The target is a putative RNase H-like HicB family nuclease from Hyphomicrobiales, possibly one domain of it: MRAGPFMQLAVTVHHDAASGVWYVHDSELPGLHAEAPTLDALVAIIEDVAPDLIETNLPRGADGAVPSPELRVQHVVRAKPARAA

The starting binder is a nanobody (VHH): QVQLVESGGGLVQPGGSLRLSCAASGFTDDYGMSNWVRQPPGKGLEWVSGIMSKSGRTTYADSVEGRFTIIRDNDKKMVYLQMTSLKTEDTAVYYCAREPYYSAGGFTGKFDVEGQGTQVTVSS

Structure prediction before any mutation:
């Protein structure tokens, strides 16, 4: 079996309470910087700009092909403390 | 129509400082990233720094991190680049550019640079 490129790139998003925006905190897709008023709007922006960043910033595959990664957009939340009984 | 006007360039000695200004008319203050890019003599454009319009989060190319500071004044629609510890390799025409949603890291050729830029020359 050959180690084929399975390309799933993580994009970690956070909410910044001070500015009231959602933003890209960290991205395995280089050059992805974005902010938006809602998570849904941020995801839409990521989807819109990712093709240009993929073409520009990721290494080409065999025969010079532009890669076709999946993007895993993730947000880590902390569970609230258990309620008092 | 967005119009970007760069100013503040000049001739300085190595180790010197300059502050570049970018006046942006027609931009909204909503969302996006303002950037400085530069073109060294005989070379293509290279990205220098960017700042997010709402959060103010900043990013820098490795070659300038620690020496340059990007600053935003949303009230005046101004973006500045404070340059310190200038080196001869910083010699370039500097442009500001606005991207709605992305930039930095490996960028080539995606910025819409329509201004004349401002020349920075670092020479002893």
């Amino acid at each position: 079996m050959r180690a084929g490129p399975f390309m799933q790139l993580a994009v970690t998003v956070h909410h910044d309470a001070a500015s009231g925006v959602w933003y890209v905190h960290d991205s395995e897709l280089p050059g992805l910087h974005a902010e938006a008023p809602t998570l849904d709007a941020l995801v839409a922006i990521i989807e819109d700009v990712a093709p240009d960043l993929i073409e520009t910033n990721l290494p080409r595959g065999a025969d010079g092909a532009v890669p076709s990664p999946e993007l895993r957009v993730q947000h880590v939340v902390r569970a609230k403390p258990a309620r008092a009984a | 129509q967005v119009q970007l006007v760069e100013s503040g360039g000049g001739l300085v000695q190595p180790g010197g400082s300059l502050r570049l200004s970018c006046a942006a008319s027609g931009f909204t203050d909503d969302y996006g990233m303002s950037n400085w890019v530069r073109q060294p003599p005989g070379k293509g454009l290279e990205w220098v720094s960017g700042i997010m319009s709402k959060s103010g989060r900043t990013t820098y190319a490795d070659s300038v991190e620690g020496r340059f500071t990007i600053i935003r004044d949303n009230d005046k629609k101004m973006v500045y680049l404070q340059m310190t510890s200038l080196k001869t390799e910083d010699t370039a025409v500097y442009y500001c550019a606005r991207e709605p949603y992305y930039s930095a890291g490996g960028f080539t050729g995606k910025f819409d640079v329509e201004g004349q830029g401002t020349q920075v020359t670092v020479s002893s």

The site combines target strands carrying Val21, Tyr23 and Glu35, loop residues including His33, and a helical surface from Ile45 to Thr56. Initially, binder residues 31, 52, 54 and 55 gather around target Glu35, while binder Lys110 forms a salt bridge with target Asp52.

Numbering is sequential along each chain, not an antibody scheme. Every swap is in the binder, and each step is built on and compared with the best design so far, the reference. All structures and binding effects here are computed and would need checking by experiment.

## Step 1: positions 105 and 106

Gly105 to Arg comes with Gly106 to Ala. Gly105 grazes target Gly31, and Gly106 has no lasting contact. Computed binding hardly moves, so the reference stays. Arg105 only brushes target Val49 and Asp52, and Ala106 finds no partner.

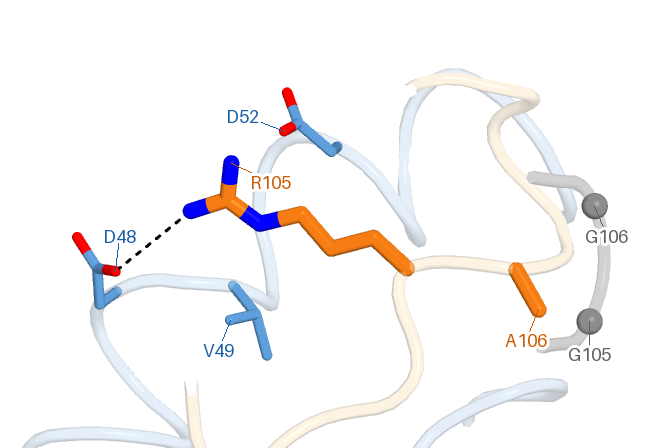
Gly105 to Arg and Gly106 to Ala (old gray, new orange) near target Asp48, Val49 and Asp52 (blue). Each close-up shows one of several predicted models, with close polar atoms joined by dashes; the discussion ignores those that don't recur across predictions.

## Step 2: positions 31 and 102

Tyr31 to Phe and Tyr102 to Phe each remove a hydroxyl. Tyr31 rests on target Glu35, Ala36 and Pro37, while Tyr102 skims target Val49. The pair is predicted to be harmless but is not kept. Phe31 adds target Val21 and Phe102 lies against target Val49 and Leu53, without evident benefit.

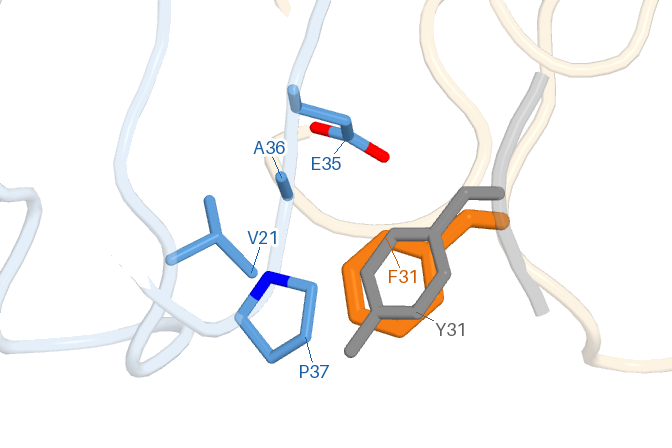
Tyr31 to Phe beside target Val21, Glu35, Ala36 and Pro37.

## Step 3: positions 53 and 108

Ser53 to His and Thr108 to Leu replace residues that lightly touch target Glu35 and Thr56, respectively. The modelled interface is about as good, and the reference stands. His53 remains marginal and Leu108 loses contact, perhaps offsetting a new backbone hydrogen bond between binder Ser103 and target His33.

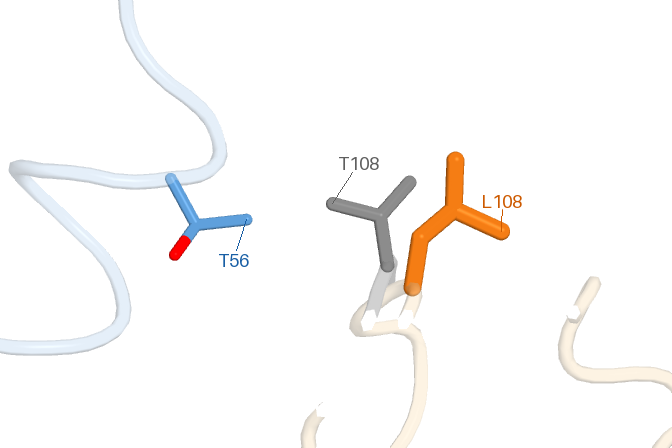
Thr108 to Leu near target Thr56.

## Step 4: positions 31 and 101

Tyr31 to Phe, over target Glu35 through Pro37, now joins Tyr101 to Ser, which removes a ring from target Ile45. The combination is computed to be neutral and is dropped. Phe31 contacts target Val21 and Pro37, and Ser101 hydrogen-bonds to the backbone of target Glu35, possibly an even trade for lost packing.

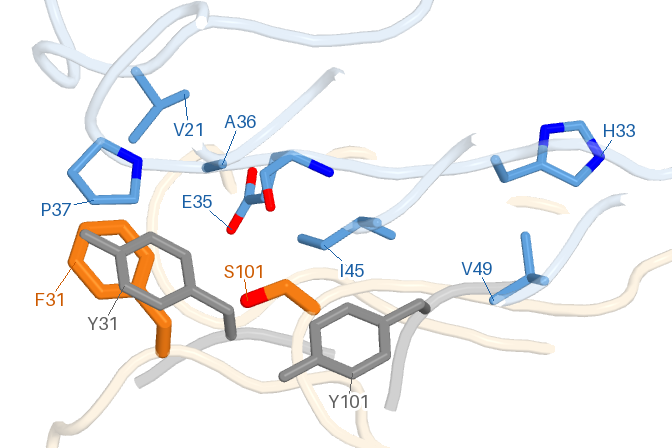
Tyr31 to Phe and Tyr101 to Ser around target Val21, Glu35, Pro37 and Ile45.

## Step 5: positions 55 and 110

The swaps are Ser55 to Arg and Lys110 to Thr. Ser55 hydrogen-bonds to target Glu35 through backbone and side chain, and Lys110 pairs with target Asp52. Computed binding goes down, so neither is retained. The pose is too uncertain to read contacts from, though threonine cannot supply lysine's salt bridge.

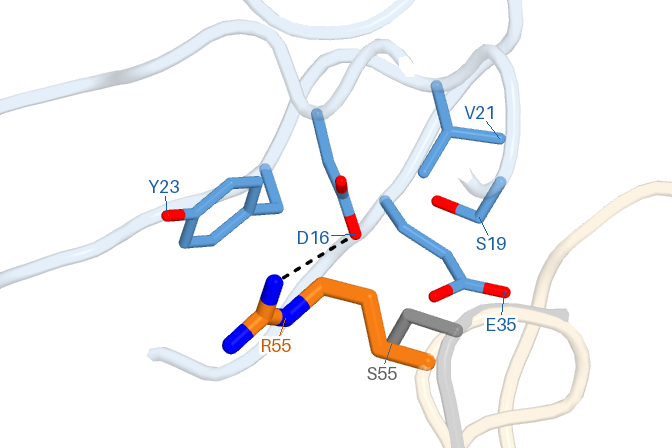
Ser55 to Arg near target Asp16, Tyr23 and Glu35.

## Step 6: positions 55 and 101

Ser55 to Ile removes the hydroxyl bonded to target Glu35, and Tyr101 to Lys removes the ring on target Ile45. The modelled interface improves, making this the reference.

Ile55 keeps the backbone bond and nestles against target Asp16 and Tyr23, while Lys101 has no stable partner. Hydrogen bonds also appear from binder Gly32 to target Glu35 and from binder Arg57 to the backbone of target His25. Hydrophobic coverage by isoleucine is a plausible cause, although the swaps are not separated.

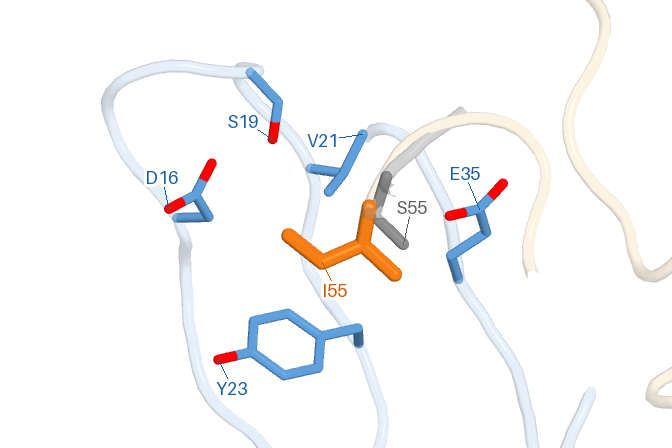
Ser55 to Ile with target Asp16, Val21, Tyr23 and Glu35.

## Step 7: positions 52 and 112

Met52 to Leu accompanies Asp112 to Glu. Met52 lies along target His33, Ala34 and Glu35, whereas Asp112 makes no regular contact. The pair is predicted to be helpful and enters the reference. Leu52 touches the same residues and Glu112 stays unengaged, so contacts do not explain the gain.

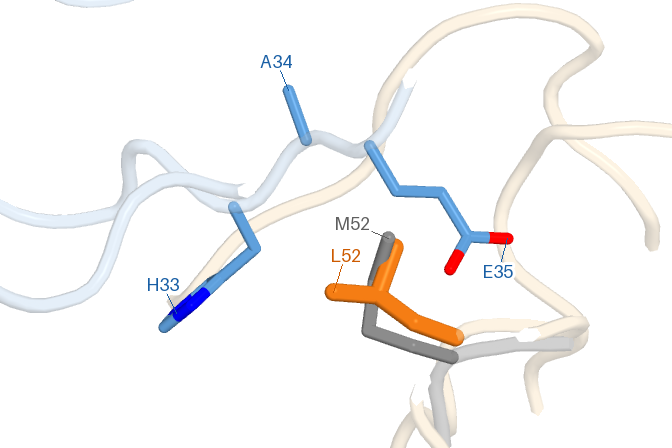
Met52 to Leu against target His33, Ala34 and Glu35.

## Step 8: positions 54 and 55

Here Lys54 to Phe joins Ile55 to Thr. Lys54 leans on target Val21 and Glu35, and Ile55 now covers target Asp16, Val21 and Tyr23. Computed binding drops sharply, and the reference holds. Thr55 adds a hydrogen bond to target Glu35 but leaves Val21, Phe54 stops packing against that glutamate, and binder Gly32 loses its bond to it. The new polar contact seems poor compensation.

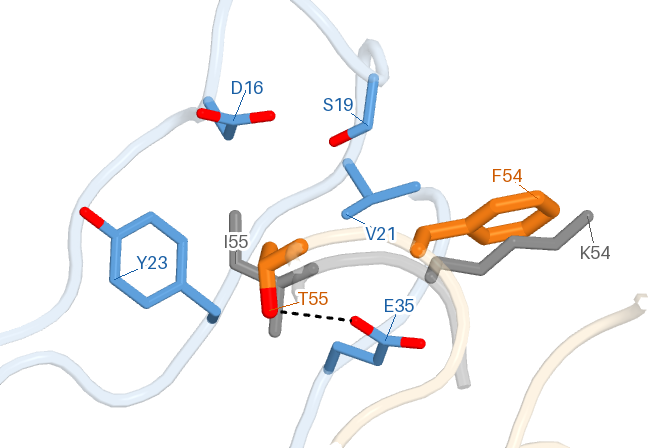
Lys54 to Phe and Ile55 to Thr beside target Val21, Tyr23 and Glu35.

## Step 9: positions 52 and 55

Leu52 to Met and Ile55 to Ser restore starting residues. Leu52 contacts target His33 through Glu35, and Ile55 the target's Asp16, Val21 and Tyr23 patch. The reversal is computed to be strongly unfavorable and is discarded. Met52 keeps leucine's contacts, but Ser55 trades the patch for its old hydrogen bond, and binder Gly32 releases target Glu35. Binder Lys101 and Glu112 apparently cannot sustain the earlier gains alone.

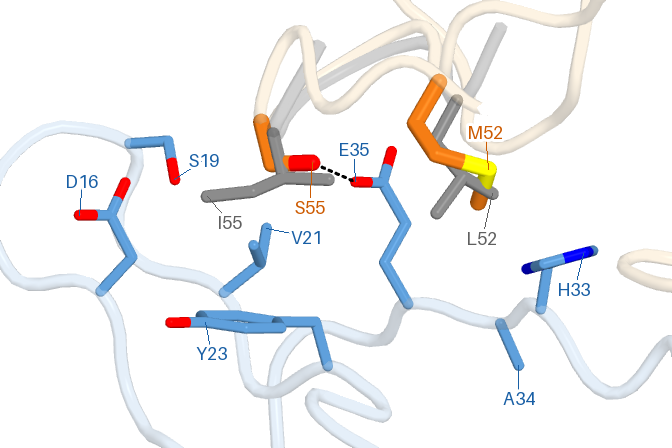
Leu52 to Met and Ile55 to Ser among target Val21, Tyr23, His33 and Glu35.

## Step 10: positions 102 and 106

Tyr102 to Arg is paired with Gly106 to Ala. In the reference, Tyr102 sits on target Val49 and Gly106 grazes target Asn57. This is predicted to improve binding, and both swaps carry forward.

Arg102 retains target Val49 and forms salt bridges with target Asp48 and Asp52, while Ala106 makes a backbone-to-backbone hydrogen bond with target Gly31. Arginine probably suits this acidic helix, offering a stem for packing and a positive tip, but either swap may contribute.

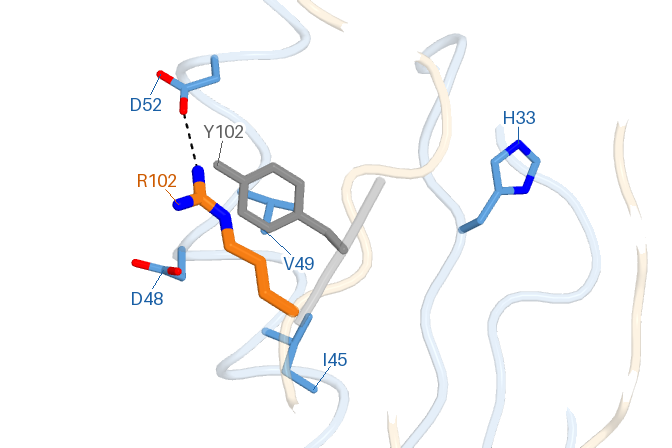
Tyr102 to Arg facing target Asp48, Val49 and Asp52.

## Step 11: positions 32 and 103

Gly32 to Glu alters a residue whose backbone bonds to target Glu35, and Ser103 to Asn one that rests on target Ala34. The modelled interface deteriorates, leaving the reference unchanged. Neither newcomer holds a contact, and binder Ile55, Ala106 and Thr108 lose target Val21, Gly31 and Leu53, respectively. Crowding or repulsion between the glutamates could be responsible.

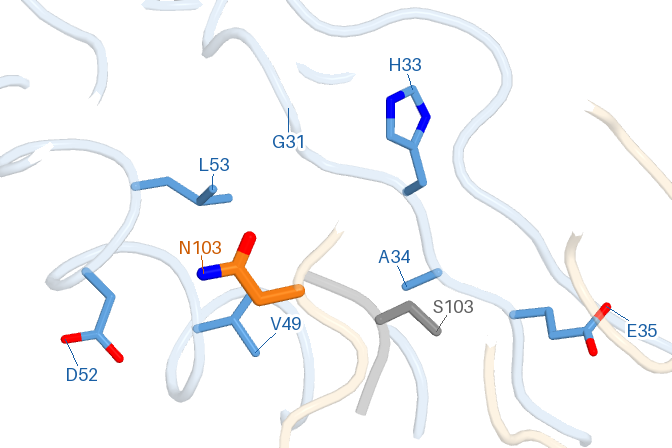
Ser103 to Asn near target Gly31, Ala34, Glu35 and Leu53.

## Step 12: positions 32 and 57

Gly32 to Lys comes with Arg57 to Ser. Gly32 bonds to target Glu35, while Arg57 lies across target Tyr23 and His25 and bonds to the latter's backbone. The swaps are predicted to be very harmful and are rejected. Lys32 merely brushes the glutamate and Ser57 engages nothing, probably for lack of reach. Gains elsewhere, including a bond from binder Ser53 to target Glu35, do not compensate.

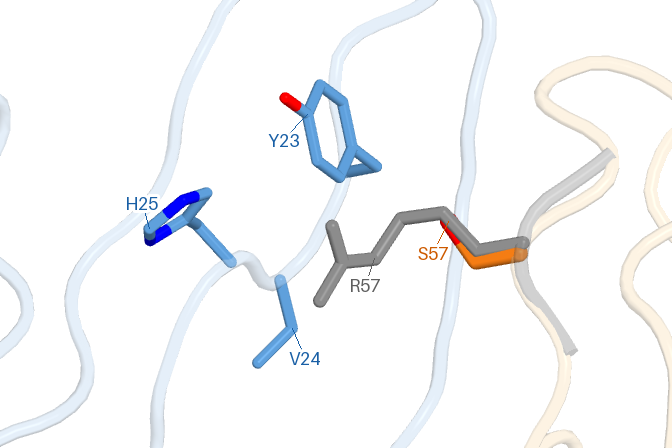
Arg57 to Ser beside target Tyr23, Val24 and His25.

## Step 13: positions 52 and 103

Leu52 to Met and Ser103 to Ala change two neighbours of target Ala34, with Leu52 also touching target Glu35. Computed binding falls, so both are set aside. Met52 preserves those contacts, but Ala103 only skims target Gly31, Leu32 and His33. The serine hydroxyl may help position its loop, though methionine could share the blame.

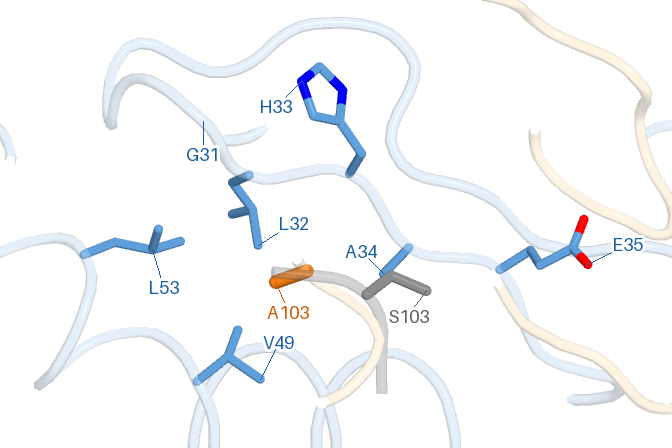
Ser103 to Ala alongside target Gly31, Leu32, His33 and Ala34.

## Step 14: positions 52 and 55

Leu52 to Met, at target Ala34 and Glu35, is combined with Ile55 to Thr, at target Asp16, Val21 and Tyr23. The modelled interface deteriorates badly, and the reference remains. Met52 adds target His33, but Thr55 again exchanges target Val21 for a hydrogen bond to Glu35. Binder Gly32, Ser103 and Ala106 also lose contacts, suggesting a disturbance that spreads across loops.

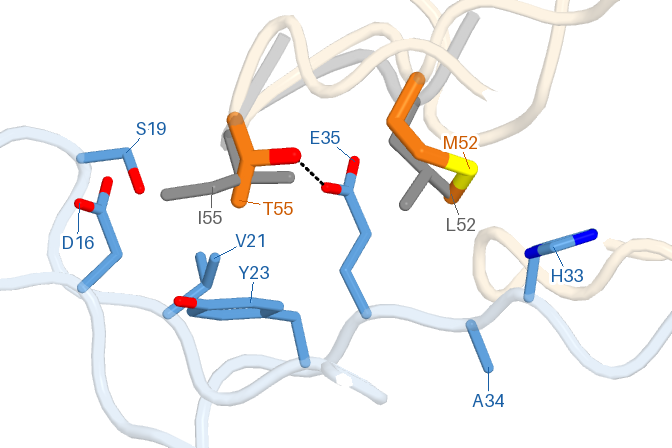
Leu52 to Met and Ile55 to Thr near target Val21, His33, Ala34 and Glu35.

## Step 15: positions 52 and 101

Leu52 to Met now accompanies Lys101 to His. Leu52 rests on target Ala34 and Glu35, and Lys101 just reaches target Ile45. The pair is predicted to impair binding and is not adopted. Met52 adds target His33, His101 grazes target Glu35 and Ile45, and binder Ser103 leaves target Ala34. These contacts do not reveal which swap is costly.

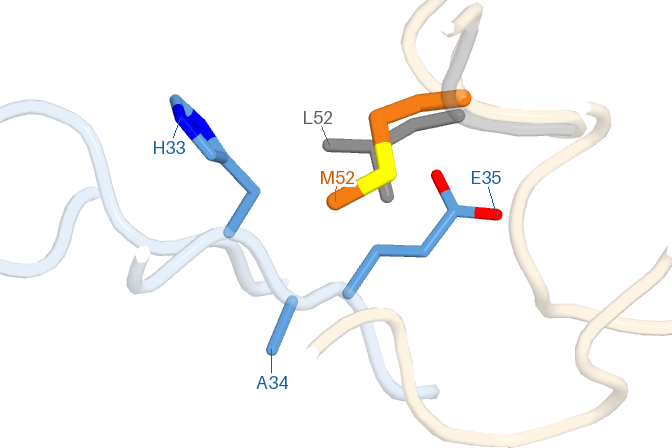
Leu52 to Met with target His33, Ala34 and Glu35.

## Step 16: positions 54 and 103

Lys54 to Tyr replaces a side chain on target Val21 and Glu35, and Ser103 to Asn one on target Ala34. Computed binding goes down steeply, so neither stays. Tyr54 keeps lysine's contacts, Asn103 only brushes target Val49, binder Ala104 takes over target Ala34, and binder Ala106 loses its backbone bond. A shifted loop and the loss of positive charge near target Glu35 may both matter.

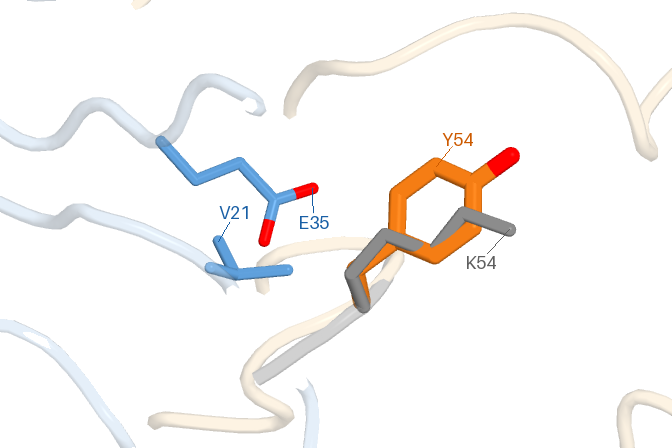
Lys54 to Tyr beside target Val21 and Glu35.

## What this target wants

The best design, from step 10, is: QVQLVESGGGLVQPGGSLRLSCAASGFTDDYGMSNWVRQPPGKGLEWVSGILSKIGRTTYADSVEGRFTIIRDNDKKMVYLQMTSLKTEDTAVYYCAREPKRSAGAFTGKFEVEGQGTQVTVSS

It carries Met52 to Leu, Ser55 to Ile, Tyr101 to Lys, Tyr102 to Arg, Gly106 to Ala and Asp112 to Glu. Its predicted binding is far better than the starting design's, with moderate confidence in the modelled interface.

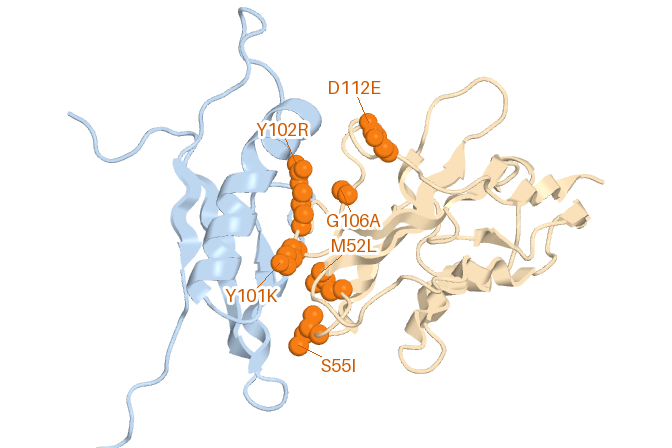
The final complex, with the target pale blue, the binder pale orange and changed side chains as orange spheres.

On the strands, the predictions favor surrounding target Glu35 with backbone hydrogen bonds from binder positions 32, 53, 54 and 55. Around that network they favor hydrophobic Leu52 and Ile55 and long, positive Lys54 and Arg57 in the binder. On the helical side, they favor positive charge, with binder Arg102 bridging target Asp48 and Asp52, and binder Lys110 bridging target Asp52 and Glu55. Small binder residues, Ser103 and Ala106, meet target Ala34 and Gly31.

The predictions discourage large charged residues at binder position 32, methionine at 52, aromatics at 54, small polar residues at 55, shortening 57 or 110, and replacing Ser103 with Asn or Ala. Because every step pairs two swaps, each single-position preference remains an inference.